# Substitutions in a nanobody designed against the EIIB domain of a Klebsiella pneumoniae N-acetylglucosamine transporter

Target, the EIIB type-1 domain of the PTS system EIICBA component: TQLATSYIAAVGGTDNLKAIDACITRLRLTVGDSAKVNDAACKRLGASGVVKLNKQTIQVIVGAKAESIGDEMKKVVTRGPVA

Starting nanobody: QVQLQESGGGLVQAGGSLRLSCAASGNISSIDTTGWYRQAPGKERELVASIYRYGNTYYADSVKGRFTISRDNAKNTVYLQMNSLKPEDTAVYYCAASSWYFVGYSVRDESYYKYWGQGTQVTVSS

Here is the predicted structure of the unmutated complex.
Amino acid sequence: TQLATSYIAAVGGTDNLKAIDACITRLRLTVGDSAKVNDAACKRLGASGVVKLNKQTIQVIVGAKAESIGDEMKKVVTRGPVA
Amino acid sequence: QVQLQESGGGLVQAGGSLRLSCAASGNISSIDTTGWYRQAPGKERELVASIYRYGNTYYADSVKGRFTISRDNAKNTVYLQMNSLKPEDTAVYYCAASSWYFVGYSVRDESYYKYWGQGTQVTVSS
């Protein structure tokens, strides 16, 4: 849970986070603005890298725990009926 | 792997109704979101309605109040009930599914939908 909350902060907070998915080694995220994603913070949390595919699409390479980190991030970021 | 099969399309008079079905098979536990897209001749494909894992729904403004998306978990089937059909609803309708957990309704990019059906033609005559 703390790790998931830290990754959410590192990628610009819940306001910057629009969609979450995870592959075997990567978090795949849609954000409002990829410029708000702090690569150094992600690396301090254990990521080997951040790939910014465009202004709104990123991948955080977190290794084998990607799916569990993604699941915990989803638990922290609640899906509203309108949002 | 997930396979999607649409059914229920056809020809209908304006004001009529159709119900589209999207039956899912394979690794269906990976699906978070199922949606219906449509593409009319000469137009870009657009999201019509979607239903999320926990039951939340989205409708495009052009169909709100006329179309209803629903899911039968026992049959692994998502339905699109289309009422009060208009000629402008004429299109090929596609079922699509995604593993993405969308935070709100703001992400509608087709590239996030990994699984697609073959499409079913809906034609609404005047």
């Amino acid at each position: 849970t703390q790790l998931a909350t830290s990754y959410i902060a590192a990628v610009g907070g819940t306001d910057n986070l629009k969609a979450i998915d995870a592959c075997i080694t990567r978090l795949r995220l849609t954000v409002g603005d990829s410029a708000k994603v702090n690569d150094a913070a992600c690396k301090r949390l254990g990521a080997s890298g951040v790939v910014k595919l465009n202004k709104q699409t990123i991948q955080v390479i977190v290794g084998a725990k990607a799916e569990s980190i993604g699941d915990e991030m989803k638990k922290v970021v609640t899906r509203g009926p309108v949002a | 792997q997930v396979q999607l099969q649409e059914s229920g399309g056809g020809l209908v008079q304006a004001g009529g109704s159709l119900r589209l079905s999207c039956a899912a098979s394979g690794n269906i536990s990976s699906i978070d979101t199922t949606g219906w897209y449509r593409q009319a001749p000469g137009k870009e494909r657009e999201l019509v309605a979607s239903i999320y894992r926990y039951g939340n729904t989205y409708y495009a403004d052009s169909v709100k109040g006329r179309f209803t998306i629903s899911r039968d978990n026992a049959k692994n089937t998502v339905y699109l009930q289309m009422n009060s059909l208009k000629p402008e609803d004429t299109a090929v309708y596609y079922c699509a599914a995604s593993s993405w957990y969308f935070v709100g309704y703001s992400v509608r990019d087709e590239s996030y939908y990994k699984y697609w059906g073959q499409g079913t033609q809906v034609t609404v005559s005047s």

The nanobody began with CDR3 lying along target strand residues Lys18 to Asp21 and reaching Arg28 to Thr30, while all three CDRs touched target Arg79. Numbering is sequential along each chain, with no antibody scheme applied. All structures and effects were computed, and none was confirmed by experiment. Each candidate carried substitutions in the nanobody and was compared with the parent, the best design up to that point.

## Ser99 to Asn and Tyr112 to Thr

This candidate scored below the parent. In CDR3, Ser99 had hydrogen-bonded to target Asp21, and Tyr112 had packed against and hydrogen-bonded to target Thr30. Threonine may have been too short to replace the ring, but no reliable complex was predicted.

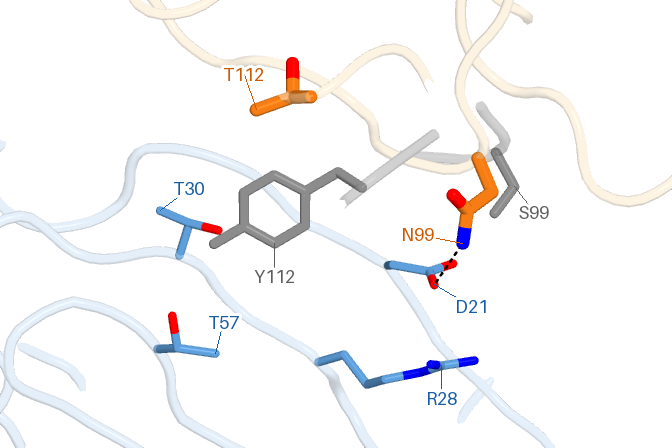
Ser99 to Asn and Tyr112 to Thr near target Asp21, Arg28 and Thr30, with old side chains gray, new ones orange and target residues blue. Throughout, dashed lines are the polar contacts of just the one model drawn; the discussion ignores those that don't recur across predictions.

## Tyr101 to Lys and Gly104 to Ala

The pair was predicted to be very harmful. Tyr101 had paired its backbone with target Ile20 and rested against Ile20, Lys74 and Arg79, whereas Gly104 only grazed Arg79. The new arrangement was uncertain, although a lysine would plausibly be repelled by those basic neighbors.

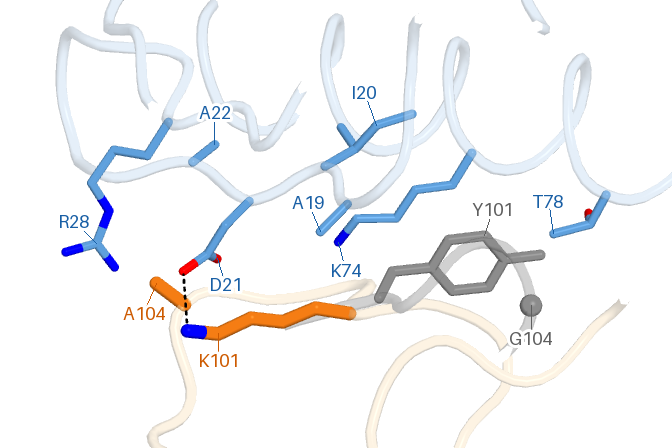
Tyr101 to Lys and Gly104 to Ala, with target Ile20, Asp21 and Lys74.

## Tyr101 to Lys and Phe102 to Ser

This combination also scored far below the parent and could not be placed reliably. Phe102 had contributed a backbone hydrogen bond to target Arg79, which serine could in principle retain. Suspicion therefore fell on the recurring Lys101.

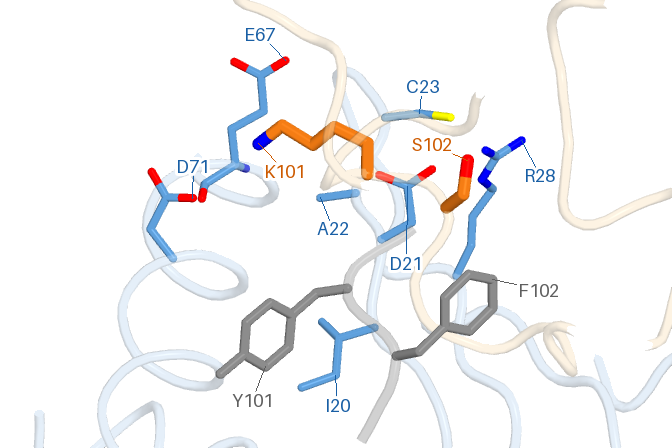
Tyr101 to Lys and Phe102 to Ser, overlaid on the parent's pose near target Ile20, Asp21 and Arg28.

## Phe102 to Pro and Ser106 to Thr

The candidate scored far above the parent and replaced it. Ser106 had only brushed target Lys18, but Thr106 packed against it and hydrogen-bonded to its backbone. Pro102 gave up the bond to target Arg79 and lay lightly against Lys18 and Ala19.

Elsewhere, Tyr54 in CDR2 gained hydrogen bonds to target Asp71 and packing on Lys74, while Ser99 lost its bond to target Asp21 and Tyr101 left Arg79. The benefit may have come from this wider resettling toward the helix.

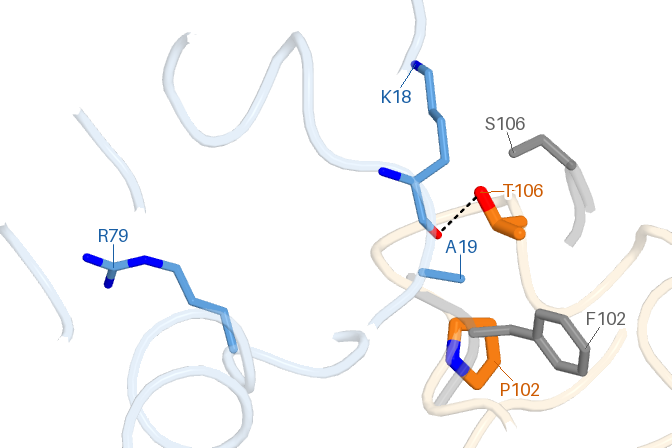
Phe102 to Pro and Ser106 to Thr beside target Lys18, Ala19 and Arg79.

## Asn56 to Gly, Val103 to Ile and Tyr105 to Asp

Together these were predicted to be helpful, and all were carried forward. Ile103 kept valine's backbone bond to target Lys18 and its packing on Leu17, Lys18, Ile20 and Val77, perhaps filling that largely hydrophobic patch better. Gly56 surrendered most of the contact with target Thr78, and position 105 stayed clear of the target.

Asp32 in CDR1 gained packing on target Lys74, and binder Arg53 no longer lay near that like charge, although Tyr54 lost its bond to the target Asp71 backbone.

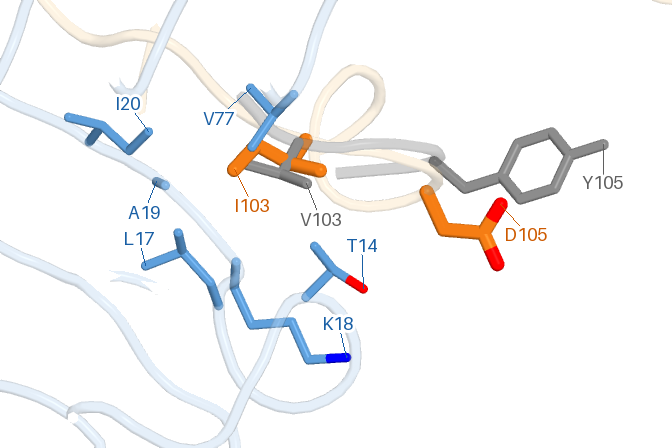
Val103 to Ile and Tyr105 to Asp, with target Leu17, Lys18, Ile20 and Val77.

## Asp32 to Gln, Tyr101 to His and Pro102 to Leu

These substitutions scored well below the parent. Asp32 had formed a salt bridge with target Lys74, which glutamine reduced to a hydrogen bond. His101 preserved tyrosine's hydrogen bonds to target Ile20 and Thr78 but lost packing on Ile20 and Val77. Leu102 touched as lightly as proline, so the lost charge and hydrophobic contact were likelier causes.

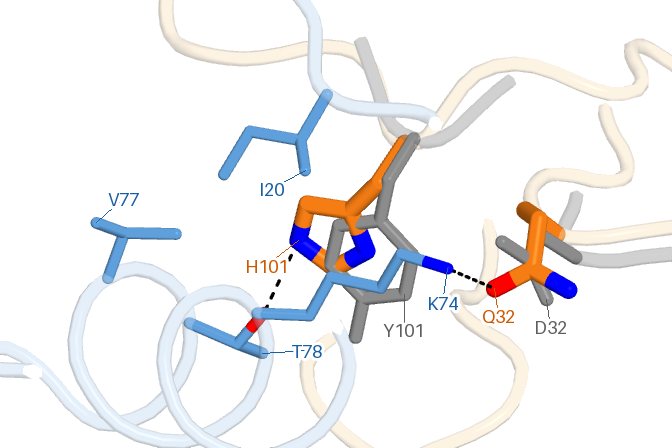
Tyr101 to His and Asp32 to Gln among target Ile20, Lys74, Val77 and Thr78.

## Ile103 to Val and Arg108 to Tyr

The prediction for this pair was harmful. Valine touched the same target residues as isoleucine, and neither residue at 108 made a stable contact. The contacts left the decline unexplained, though it fitted a preference for the larger side chain at 103.

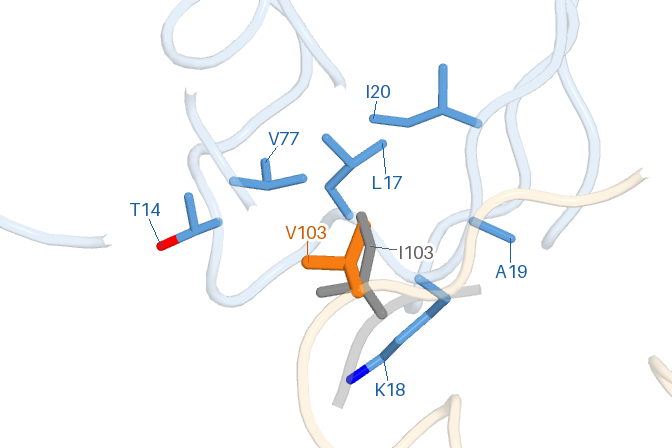
Ile103 to Val against target Leu17, Lys18, Ile20 and Val77.

## Asp32 to Trp, Trp100 to Tyr and Tyr101 to Trp

The candidate scored far below the parent, with no dependable placement. Trp100 had covered target Ala19, Ile20, Asp21, Arg28 and Leu29. Shrinking that ring, enlarging its neighbor and removing the charge that paired with target Lys74 could each have contributed.

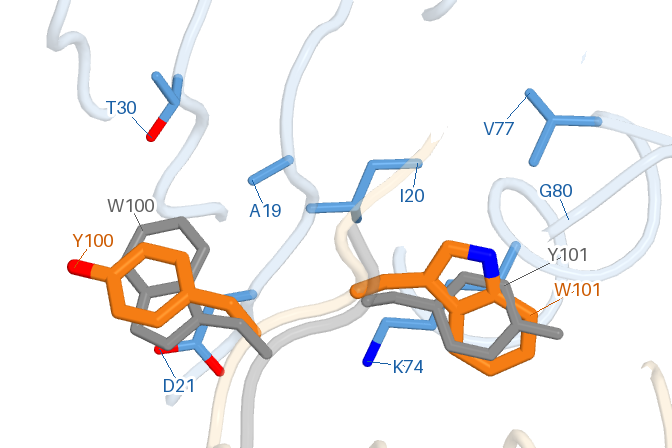
Trp100 to Tyr and Tyr101 to Trp near target Ala19, Ile20, Asp21 and Lys74.

## Trp100 to His and Pro102 to Tyr

A strongly harmful effect was predicted, and the complex was again uncertain. Histidine offered a smaller, more polar ring for the strand surface under Trp100. Tyrosine added bulk where Pro102 had scarcely met target Lys18 and Ala19.

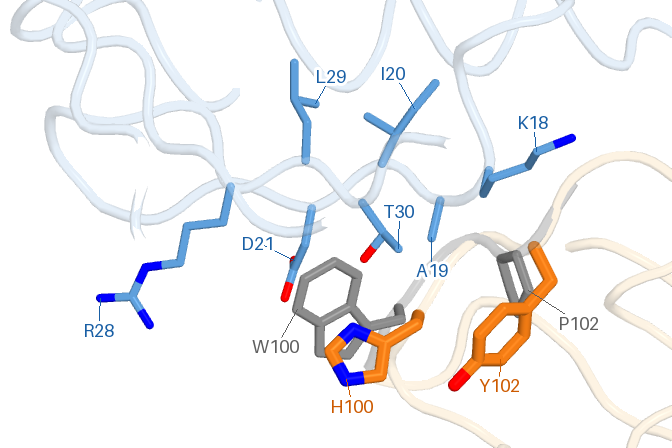
Trp100 to His and Pro102 to Tyr by target Lys18 to Asp21 and Arg28 to Thr30.

## Asp32 to Glu, Tyr101 to Phe and Pro102 to Gly

This set scored far below the parent. Glu32 retained the salt bridge to target Lys74, and Phe101 still packed well but lacked the hydroxyl to bond with target Thr78. Trp100 withdrew from target Ile20, Asp21 and Arg28, possibly because glycine loosened the loop, and binder Arg53 approached target Lys74 again.

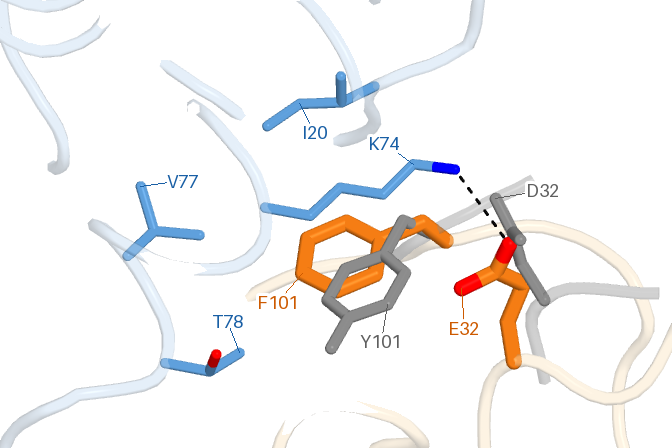
Tyr101 to Phe and Asp32 to Glu with target Ile20, Lys74, Val77 and Thr78.

## Pro102 to Asp and Thr106 to Asp

The two aspartates were predicted to be very harmful and gave no trustworthy pose. Both replaced residues adjoining target Lys18, against which Thr106 had packed. A nearby lysine was apparently not enough to make these acids favorable.

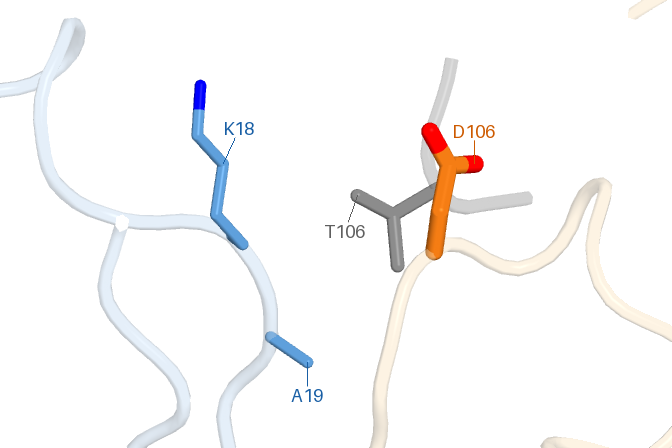
Thr106 to Asp, overlaid on the parent's pose beside target Lys18 and Ala19.

## Tyr52 to Thr and Pro102 to Leu

Scoring far above the parent, this candidate became the new one. Tyr52 in CDR2 had by then no stable target contact, and Thr52 merely grazed target Thr78. Leu102, like proline, only brushed target Lys18 and Ala19. These contacts did not explain the gain, which may have reflected loop shape. Leu102 had also appeared alongside Gln32 and His101, making those substitutions more suspect in that earlier loss.

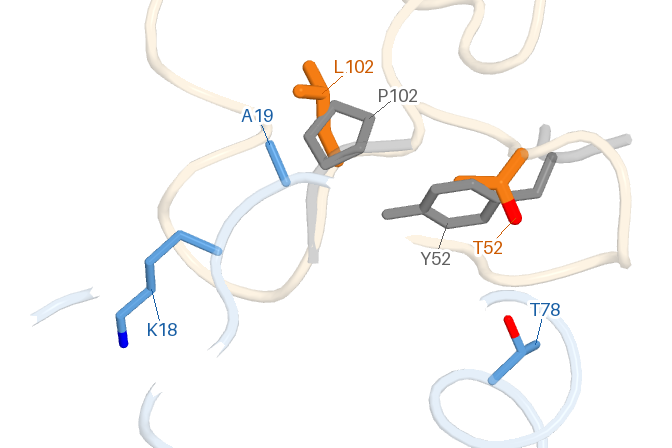
Pro102 to Leu and Tyr52 to Thr near target Lys18, Ala19 and Thr78.

## Asp32 to Ala, Gly56 to Arg and Tyr101 to Arg

The combination was predicted to be severely harmful. Ala32 lost the salt bridge to target Lys74. Arg101 still lay against that lysine but lost tyrosine's contacts with target Ile20, Val77 and Thr78, and Tyr54 stopped packing on target Asp71. A new bond from Arg56 to the target Thr78 backbone did not compensate.

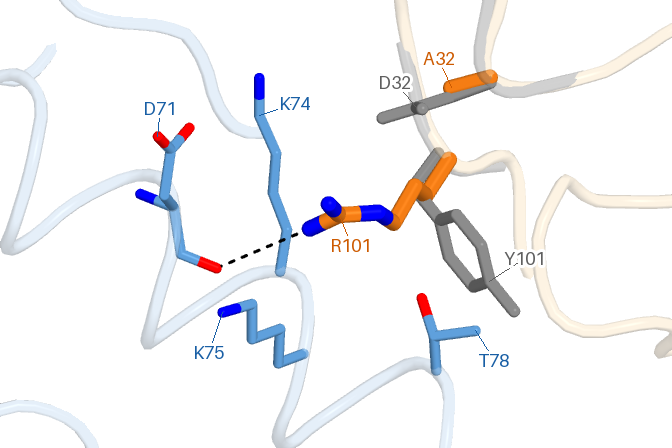
Tyr101 to Arg and Asp32 to Ala, with the parent overlaid on the new pose near target Asp71, Lys74, Lys75 and Thr78.

## Tyr54 to Val, Tyr101 to Val and Thr106 to Ile

This candidate scored well below the parent. Tyr54 had hydrogen-bonded to target Asp71 and packed on Asp71, Lys74 and Lys75, whereas valine reached only Thr78. Val101 kept the backbone pairing but packed only on target Lys74, and Ile106 lost the bond to the target Lys18 backbone. Each substitution removed a hydroxyl, and these losses probably outweighed Ser99 regaining its bond to target Asp21.

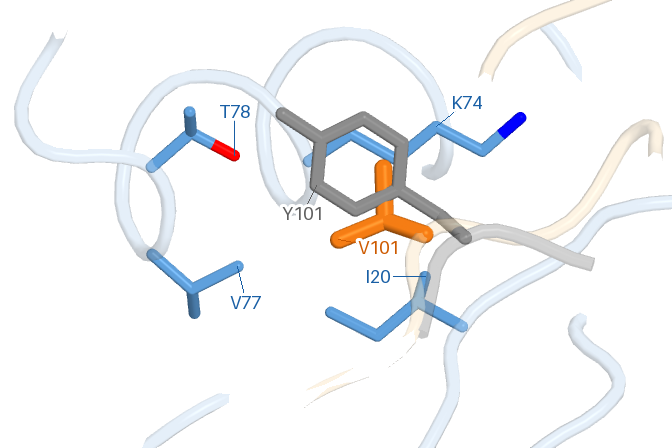
Tyr101 to Val among target Ile20, Lys74, Val77 and Thr78.

## Tyr54 to Ala and Gly55 to Pro

These CDR2 substitutions were predicted to be very harmful. Ala54 retained only the packing on target Lys74, losing Asp71 and Lys75. Pro55 skimmed target Thr78 as glycine had, although it may also have strained the turn.

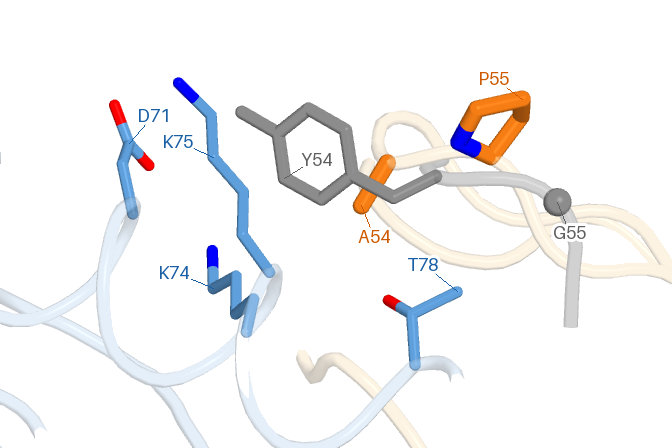
Tyr54 to Ala and Gly55 to Pro facing target Asp71, Lys74, Lys75 and Thr78.

## Tyr54 to Gln and Gly55 to Ser

The pair scored below the parent. Gln54 packed on target Lys74, Lys75 and Thr78 but made no bond to Asp71, and Ser55 had no lasting contact. Tyr101 gained a bond to the target Thr78 backbone. Glutamine's greater reach may explain why this loss was milder than with alanine.

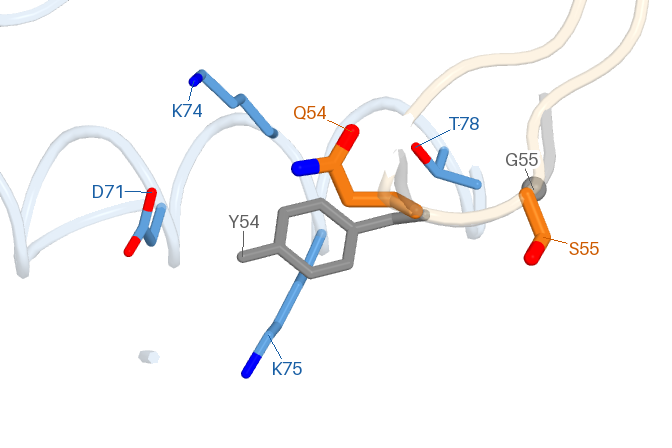
Tyr54 to Gln and Gly55 to Ser facing target Asp71, Lys74, Lys75 and Thr78.

## Trp100 to His and Thr106 to Asp

The predicted effect was strongly harmful. His100 kept only a faint contact with target Asp21 from tryptophan's broad footprint. Asp106 packed on target Lys18 without bonding to its backbone, and Tyr112 lost target Ala19 and Thr30, suggesting a general loosening from the strands.

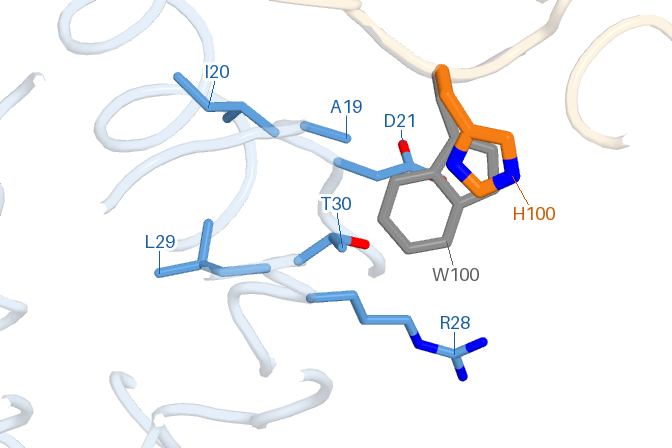
Trp100 to His over target Ala19, Ile20, Asp21, Arg28, Leu29 and Thr30.

## Ser99 to Lys, Thr106 to Asp and Tyr112 to Leu

This candidate scored far below the parent. Lys99 formed a salt bridge with target Asp21, which serine had only grazed, but came near the like-charged Arg28. Asp106 lost threonine's hold on target Lys18, Leu112 lost tyrosine's contacts with target Ala19 and Thr30, and Trp100 left target Leu29.

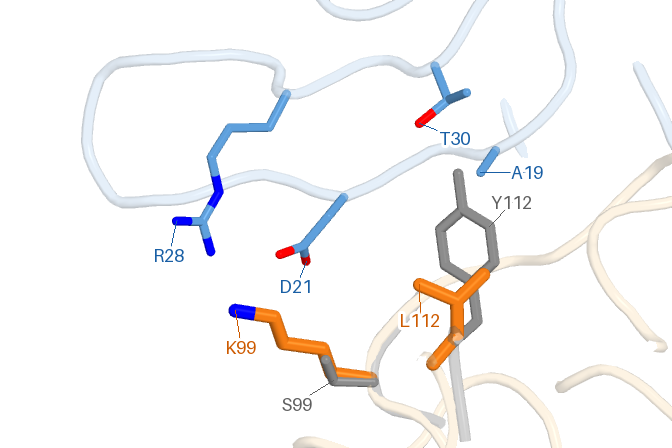
Ser99 to Lys and Tyr112 to Leu near target Ala19, Asp21, Arg28 and Thr30.

## The resulting design and the target's preferences

The best design carried Tyr52 to Thr, Asn56 to Gly, Phe102 to Leu, Val103 to Ile, Tyr105 to Asp and Ser106 to Thr. It scored far above the starting nanobody, and its interface was predicted with confidence.

Final sequence: QVQLQESGGGLVQAGGSLRLSCAASGNISSIDTTGWYRQAPGKERELVASITRYGGTYYADSVKGRFTISRDNAKNTVYLQMNSLKPEDTAVYYCAASSWYLIGDTVRDESYYKYWGQGTQVTVSS

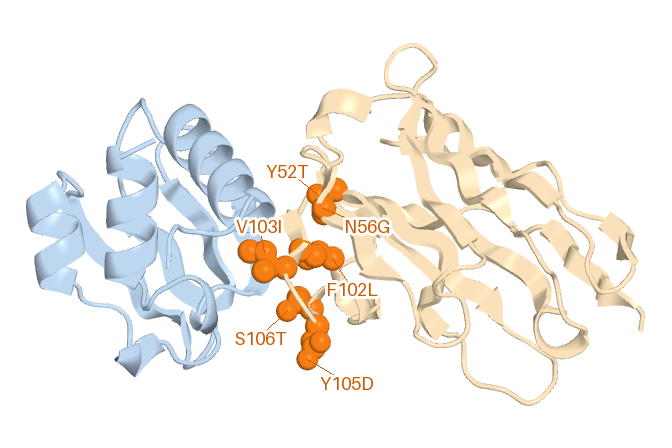
The final complex, with the target pale blue, the nanobody pale orange and side chains differing from the start as orange spheres.

Because substitutions were always combined, individual preferences remained inferences. On the target's strands, the predictions favored backbone pairing from binder positions 101 and 103, a broad tryptophan at 100 and a hydrophobic isoleucine at 103. They also favored threonine at 106 bonding to the target Lys18 backbone, and tyrosine at 112 reaching target Thr30.

On the helix, they favored aspartate at 32 opposite target Lys74, and tyrosines that both packed and hydrogen-bonded, Tyr54 with target Asp71 and Tyr101 with target Thr78. Thr52 and Leu102 were favored together despite little direct contact.

The predictions argued against replacing the aromatic residues at 54, 100, 101 and 112, even with other rings at 100 or 101. They also disfavored aspartate at 106 and positive charge close to target Lys74 or Arg28.